The target is a bacterial putative pterin-4-alpha-carbinolamine dehydratase.

Target sequence: MTREEFEPMLKELKGWEIKNDERLLKSYKFNDFKSSLKLANEIGELAERENHHPDLLVRWGELGIELWTHAVGGLTESDFILAAKIDKIKE

Starting antibody Fv, with heavy (HC) and light (LC) chains each numbered sequentially: VH: QVQLKESGPGLVAPSQSLSITCTVSGFSLTKYNVHWVRQPPGKGLEWLGVIYKRGGASYNSALMSRVSISKDNSKSQVFLKMKSLQTDDTAMYYCARLNTQGGIKGIVLDYWGQGTSVTVSS VL: QAVVTQESALTTSPGETVTLTCRSSTGAITPAQLVNWVQEKPDHLFTGLIGGTSNRFPGVPARFSGSLIGDKAALTITGAQTEDEAIYFCALVFSRDMVFGGGTKLTVL

All structures and shifts in binding described here are computed predictions, not measurements.

## Mutant 1: HC G103K

HC G103, in CDR-H3, only grazes target T2 and E5. With lysine in its place, predicted affinity is higher. The new side chain lies against target E5, and HC I107 gains contact with target V72. A long, positive residue probably suits this acidic spot, although no salt bridge appears. This mutant becomes the parent.

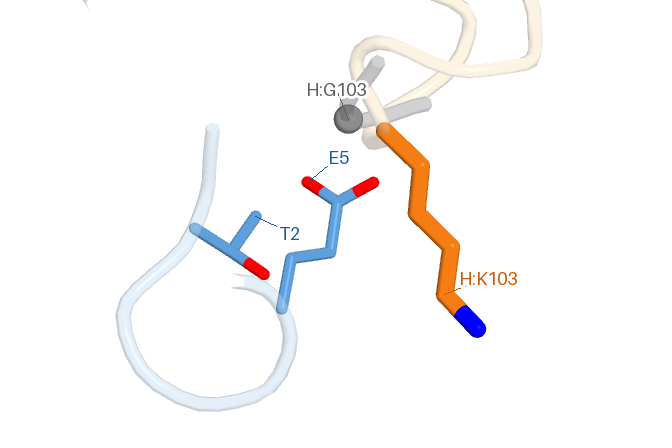
HC G103K beside target T2 and E5, with the old residue gray, the new one orange and the target's residues blue. The close-ups each come from a single predicted structure, whose polar contacts are dashed; some don't hold up in repeat predictions, and the text doesn't count them.

## Mutant 2: HC R54T, HC I104H

HC R54, in CDR-H2, forms a salt bridge with target E22, while HC I104 rests on target M1 and hydrogen-bonds to E5 through its backbone. The double mutant ranks lower, so the parent stays. Threonine scarcely reaches E22, histidine finds no lasting contact, and HC K103 leaves E5. Losing either the charge pair or the hydrophobic contact could account for the decline.

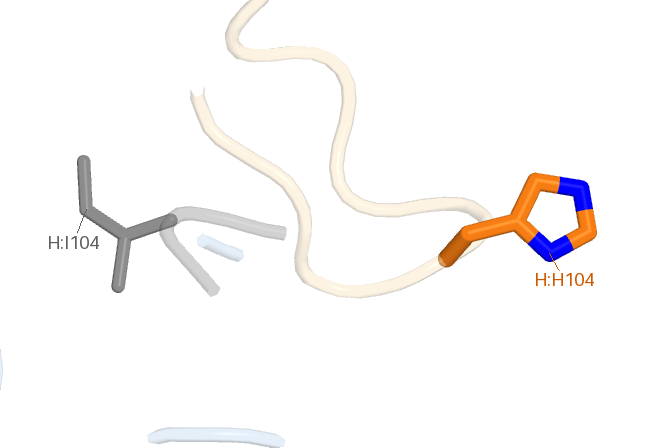
HC I104H, with the old binder overlaid on the new pose and no target residue near enough to draw.

## Mutant 3: HC Y52W, LC A32E, LC L34K

HC Y52, in CDR-H2, lies against target W68 and G73 and hydrogen-bonds to the H70 backbone. In CDR-L1, LC A32 brushes target E77 and S78, and LC L34 rests on T76. Together the changes are predicted to weaken binding and are dropped.

Tryptophan adds packing with target H70, glutamate meets E77 and I81, and lysine forms a salt bridge with E77. However, HC K103 and I104 lose their hold on target M1 and E5, which may outweigh these gains.

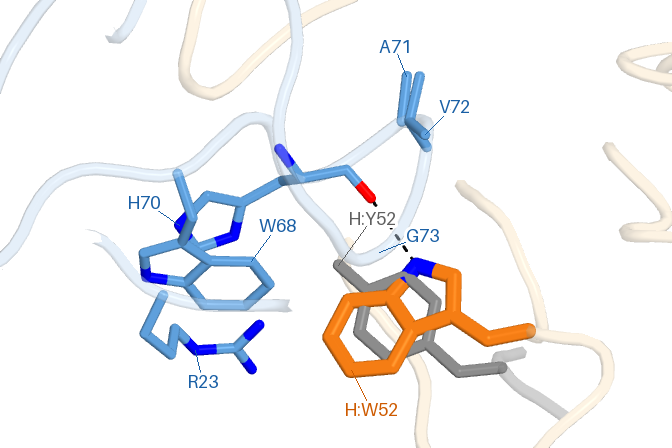
HC Y52W among target residues including W68, H70 and G73.

## Mutant 4: HC R54F, LC F94L

HC R54 pairs with target E22, whereas LC F94, in CDR-L3, only skims target N51, T69 and A71. Predicted affinity is lower for this mutant, and the parent is retained. Phenylalanine still touches E22 but cannot complement its charge, leucine stays peripheral, and HC K103 loses target E5. The missing salt bridge is a plausible cause, though the changes are not separated.

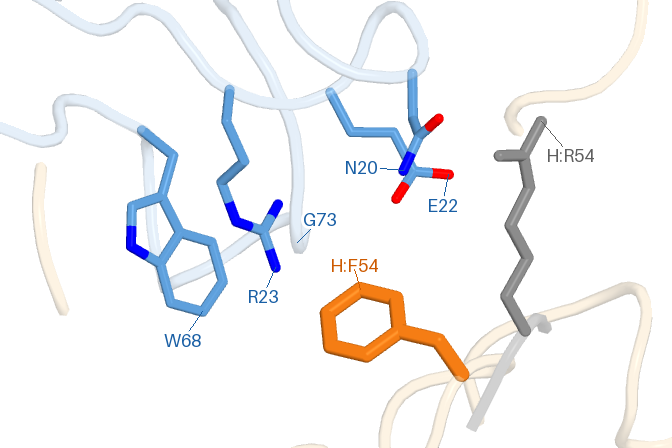
HC R54F near target residues including N20, E22 and R23.

## Mutant 5: HC N33L, LC S95Q

HC N33, in CDR-H1, hydrogen-bonds to the backbone of target V72. LC S95, in CDR-L3, touches target H52, bonds to the H53 backbone, and pairs backbone to backbone with H70 and A71. The mutant ranks higher and becomes the parent.

Leucine trades the hydrogen bond for nonpolar contact with V72. Glutamine keeps serine's interactions, adds packing against H53 and reaches the backbone of target W68. The HC K105 backbone also bonds to target E5. Both the hydrophobic match and the longer polar reach may help.

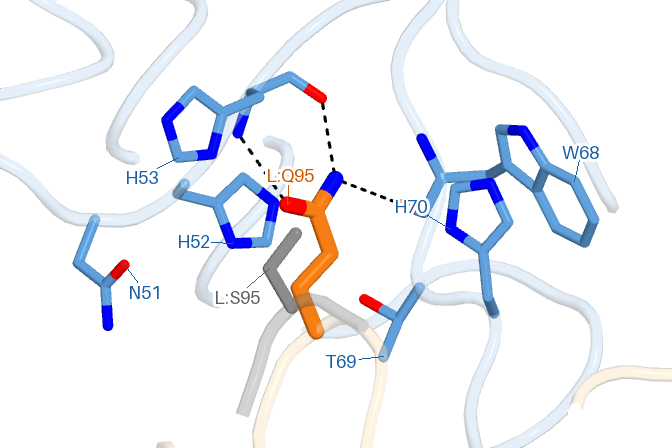
LC S95Q among target residues including H52, H53, W68 and H70.

## Mutant 6: HC Y52I, HC S58I, LC L34E

HC Y52 covers target W68, H70 and G73 and bonds to the H70 backbone. HC S58 also touches H70, and LC L34 grazes target T76. This combination ranks lower and is set aside.

HC I52 retains only W68, HC I58 still meets H70, and the glutamate makes little contact. HC K103 and I104 also lose contacts at target M1 and E5. Isoleucine's inability to replace the tyrosine hydrogen bond may contribute.

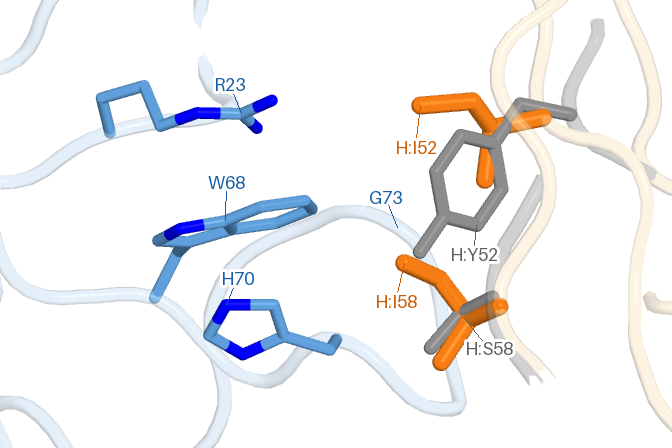
HC Y52I and S58I with target R23, W68, H70 and G73.

## Mutant 7: HC R54K

Here lysine replaces HC R54, the salt-bridge partner of target E22. Predicted affinity is essentially unchanged, and the parent keeps arginine. Lysine forms the same bridge, suggesting that positive charge matters more here than the shape of the group carrying it.

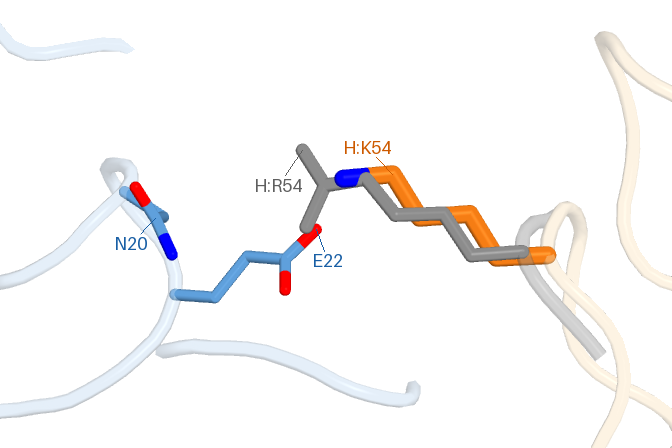
HC R54K beside target N20 and E22.

## Mutant 8: HC I104V, LC V93A, LC D97N

HC I104 nestles among target M1, E5 and V72. In CDR-L3, LC V93 lightly contacts target T69, A71 and V72, and LC D97 brushes A71. The changes are predicted to weaken binding, and none is kept. The shorter HC V104 holds M1 and E5 but loses V72, both LC positions remain marginal, and HC K105 loses its bond to E5. Thinner hydrophobic cover around V72 is one possible explanation.

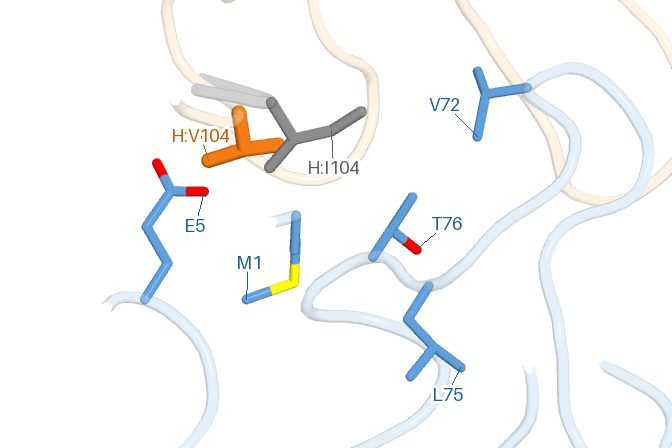
HC I104V with target M1, E5, V72, L75 and T76.

## Mutant 9: LC R96S

LC R96, in CDR-L3, lies along target H70 and hydrogen-bonds to it. With serine there, predicted affinity is much lower, so arginine stays. Serine makes only glancing contact with target H70 and A71. Because this change stands alone, it shows the position's importance: a short side chain apparently supplies neither the packing nor the reach for the bond.

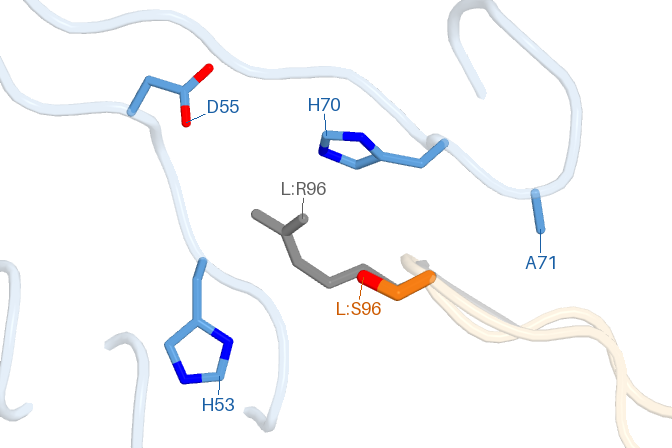
LC R96S with target H53, D55, H70 and A71.

## Mutant 10: LC Q95N

LC Q95 contacts target H52 and H53 and bonds to the backbones of H53, W68, H70 and A71. The asparagine mutant ranks far lower and is discarded. The bonds to W68 and A71 disappear, and gains elsewhere, including a salt bridge from LC R96 to target D55, do not compensate. Asparagine has the same amide but one methylene fewer, so reach is probably what it lacks.

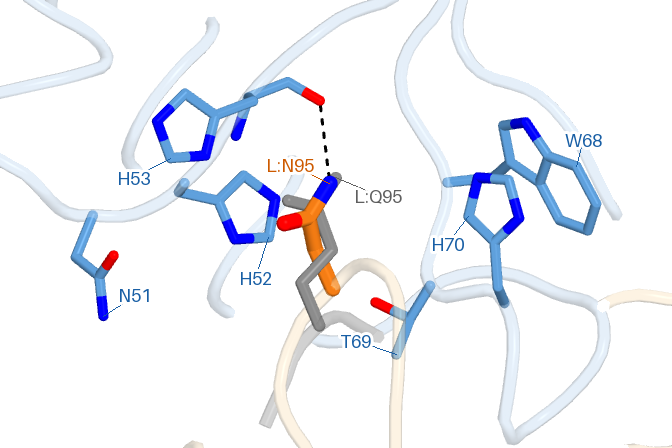
LC Q95N among target residues including H52, H53, W68 and H70.

## Mutant 11: HC G102N

HC G102, in CDR-H3, sits just within reach of target T2. Asparagine leaves the ranking about the same, and the parent keeps glycine. The new residue only skims target M1 and T2, while HC I104 exchanges contact with M1 for target F6. This position seems too peripheral for the added amide to matter.

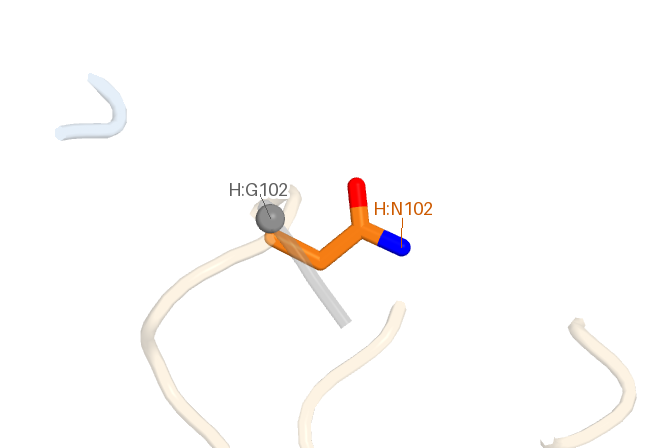
HC G102N, with no target residue close enough to show.

## Mutant 12: HC L98M, LC F94V

HC L98, in CDR-H3, lightly touches target V72, and LC F94 grazes target T69 and A71. This pair is predicted to weaken binding greatly and is not carried forward. Methionine packs more closely against V72, but valine has no stable contact, and neighboring LC Q95 loses its packing with target H52 and its bond to H53. Valine's branching close to the backbone may disturb CDR-L3, though methionine could share the blame.

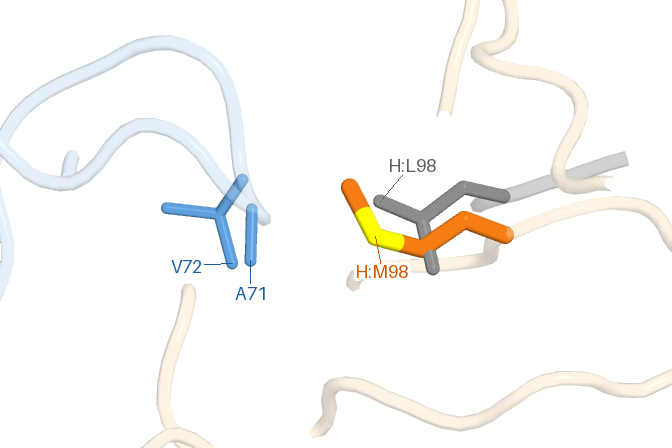
HC L98M beside target A71 and V72.

## Mutant 13: HC Y52H, LC T53K, LC F94G

HC Y52 contacts target W68, H70 and G73 and bonds to the H70 backbone. LC T53, in CDR-L2, has no consistent target contact, and LC F94 brushes target T69 and A71. Predicted affinity is higher, and all three changes enter the parent.

Histidine preserves the W68 packing and the H70 bond, the lysine stays clear of the target, and glycine remains marginal. HC H35 gains a bond to the backbone of target A71. Smaller residues might let the loops settle better, but the contacts do not single out a cause.

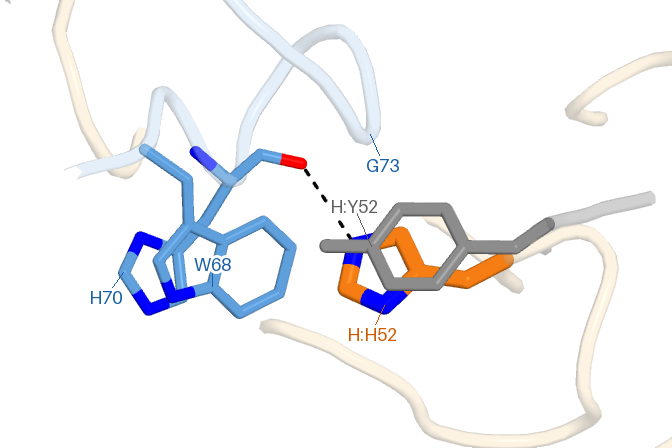
HC Y52H with target W68, H70 and G73.

## Mutant 14: LC G94N

LC G94 makes only faint contact with target T69 and A71. The asparagine mutant ranks lower, so glycine remains. Asparagine itself merely grazes T69, yet HC H52 trades its bond to target H70 for packing, and HC I104 loses target V72. The effect looks indirect, perhaps because glycine allows a loop shape that a larger residue hinders.

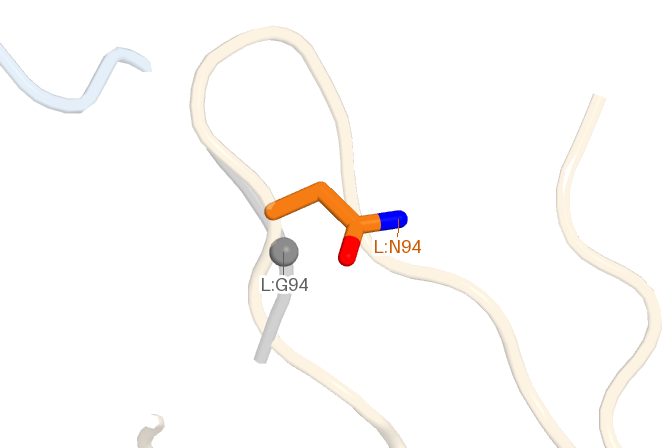
LC G94N, with no target residue within drawing range.

## Mutant 15: LC L34I, LC R96Y

LC L34 rests on target T76, and LC R96 both lies against and bonds to target H70. The changes are predicted to weaken binding, and the parent stands. Isoleucine maintains the T76 contact, while tyrosine packs against H70 without the hydrogen bond. HC I104 also loses target V72. The missing bond is a likely contributor, consistent with LC R96S.

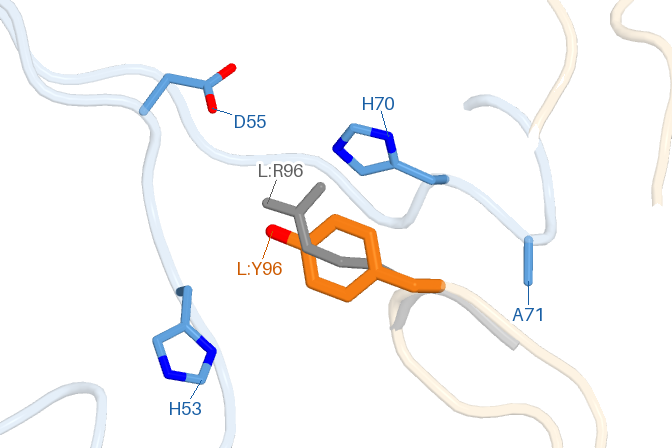
LC R96Y with target H53, D55, H70 and A71.

## Mutant 16: HC I104F, LC Q95H

HC I104 fits among target M1, E5, V72 and T76, and LC Q95 bonds to the target backbone at H53, W68, H70 and A71. Predicted affinity is much lower, and both changes are rejected.

The binder shifts its pose, phenylalanine has no persistent contact, and HC K103 leaves E5. Histidine gains a bond to target D55 but loses target H52 and A71. The phenyl ring may be too bulky for the isoleucine's niche, although either change could drive the shift.

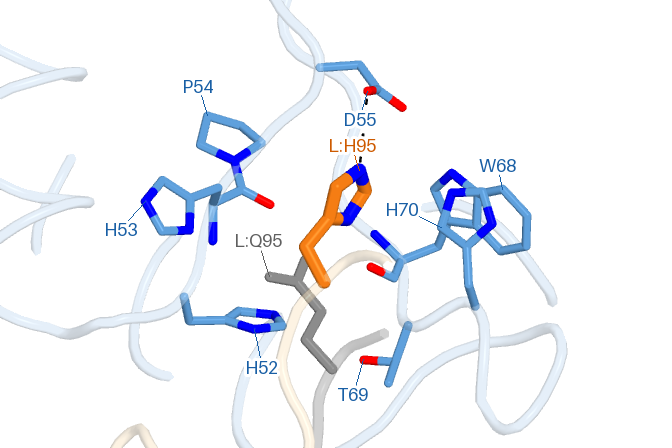
LC Q95H among target residues including H53, D55, W68 and H70.

## What the predictions favor

The best design is mutant 13, which ranks far higher than the start and has a confidently predicted interface. It carries HC N33L, Y52H and G103K, with LC T53K, F94G and S95Q.

Final sequence: VH: QVQLKESGPGLVAPSQSLSITCTVSGFSLTKYLVHWVRQPPGKGLEWLGVIHKRGGASYNSALMSRVSISKDNSKSQVFLKMKSLQTDDTAMYYCARLNTQGKIKGIVLDYWGQGTSVTVSS VL: QAVVTQESALTTSPGETVTLTCRSSTGAITPAQLVNWVQEKPDHLFTGLIGGKSNRFPGVPARFSGSLIGDKAALTITGAQTEDEAIYFCALVGQRDMVFGGGTKLTVL

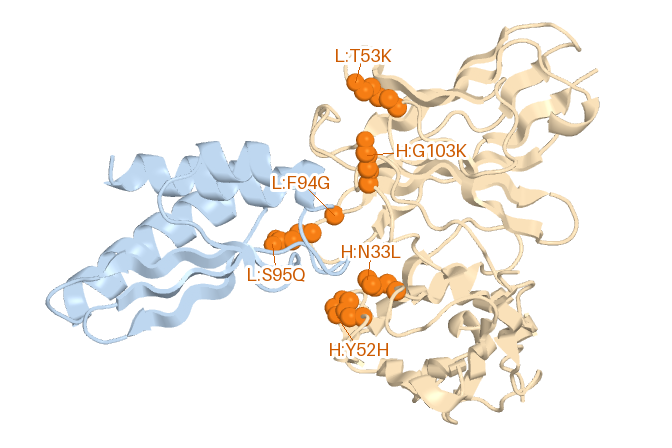
The final complex, with the target pale blue, the binder pale orange and side chains that differ from the start as orange spheres.

The predictions favor a binder that grips target W68 through V72 with both hydrogen bonds and packing. The clearest preferences, each isolated by a single change, are glutamine at LC 95 to reach the target backbone, arginine at LC 96 to engage H70, and glycine over asparagine at LC 94.

Combined changes suggest aliphatic residues around target V72, notably leucine at HC 33 and isoleucine at HC 104, and a compact, hydrogen-bonding ring at HC 52. Near the target's acidic residues, the predictions favor lysine at HC 103 beside E5 and either arginine or lysine at HC 54 opposite E22.

They disfavor trimming LC Q95 or R96 and, less certainly, removing the charge at HC 54 or replacing HC I104. New contacts elsewhere do not appear to repay a lost hold on target M1 and E5.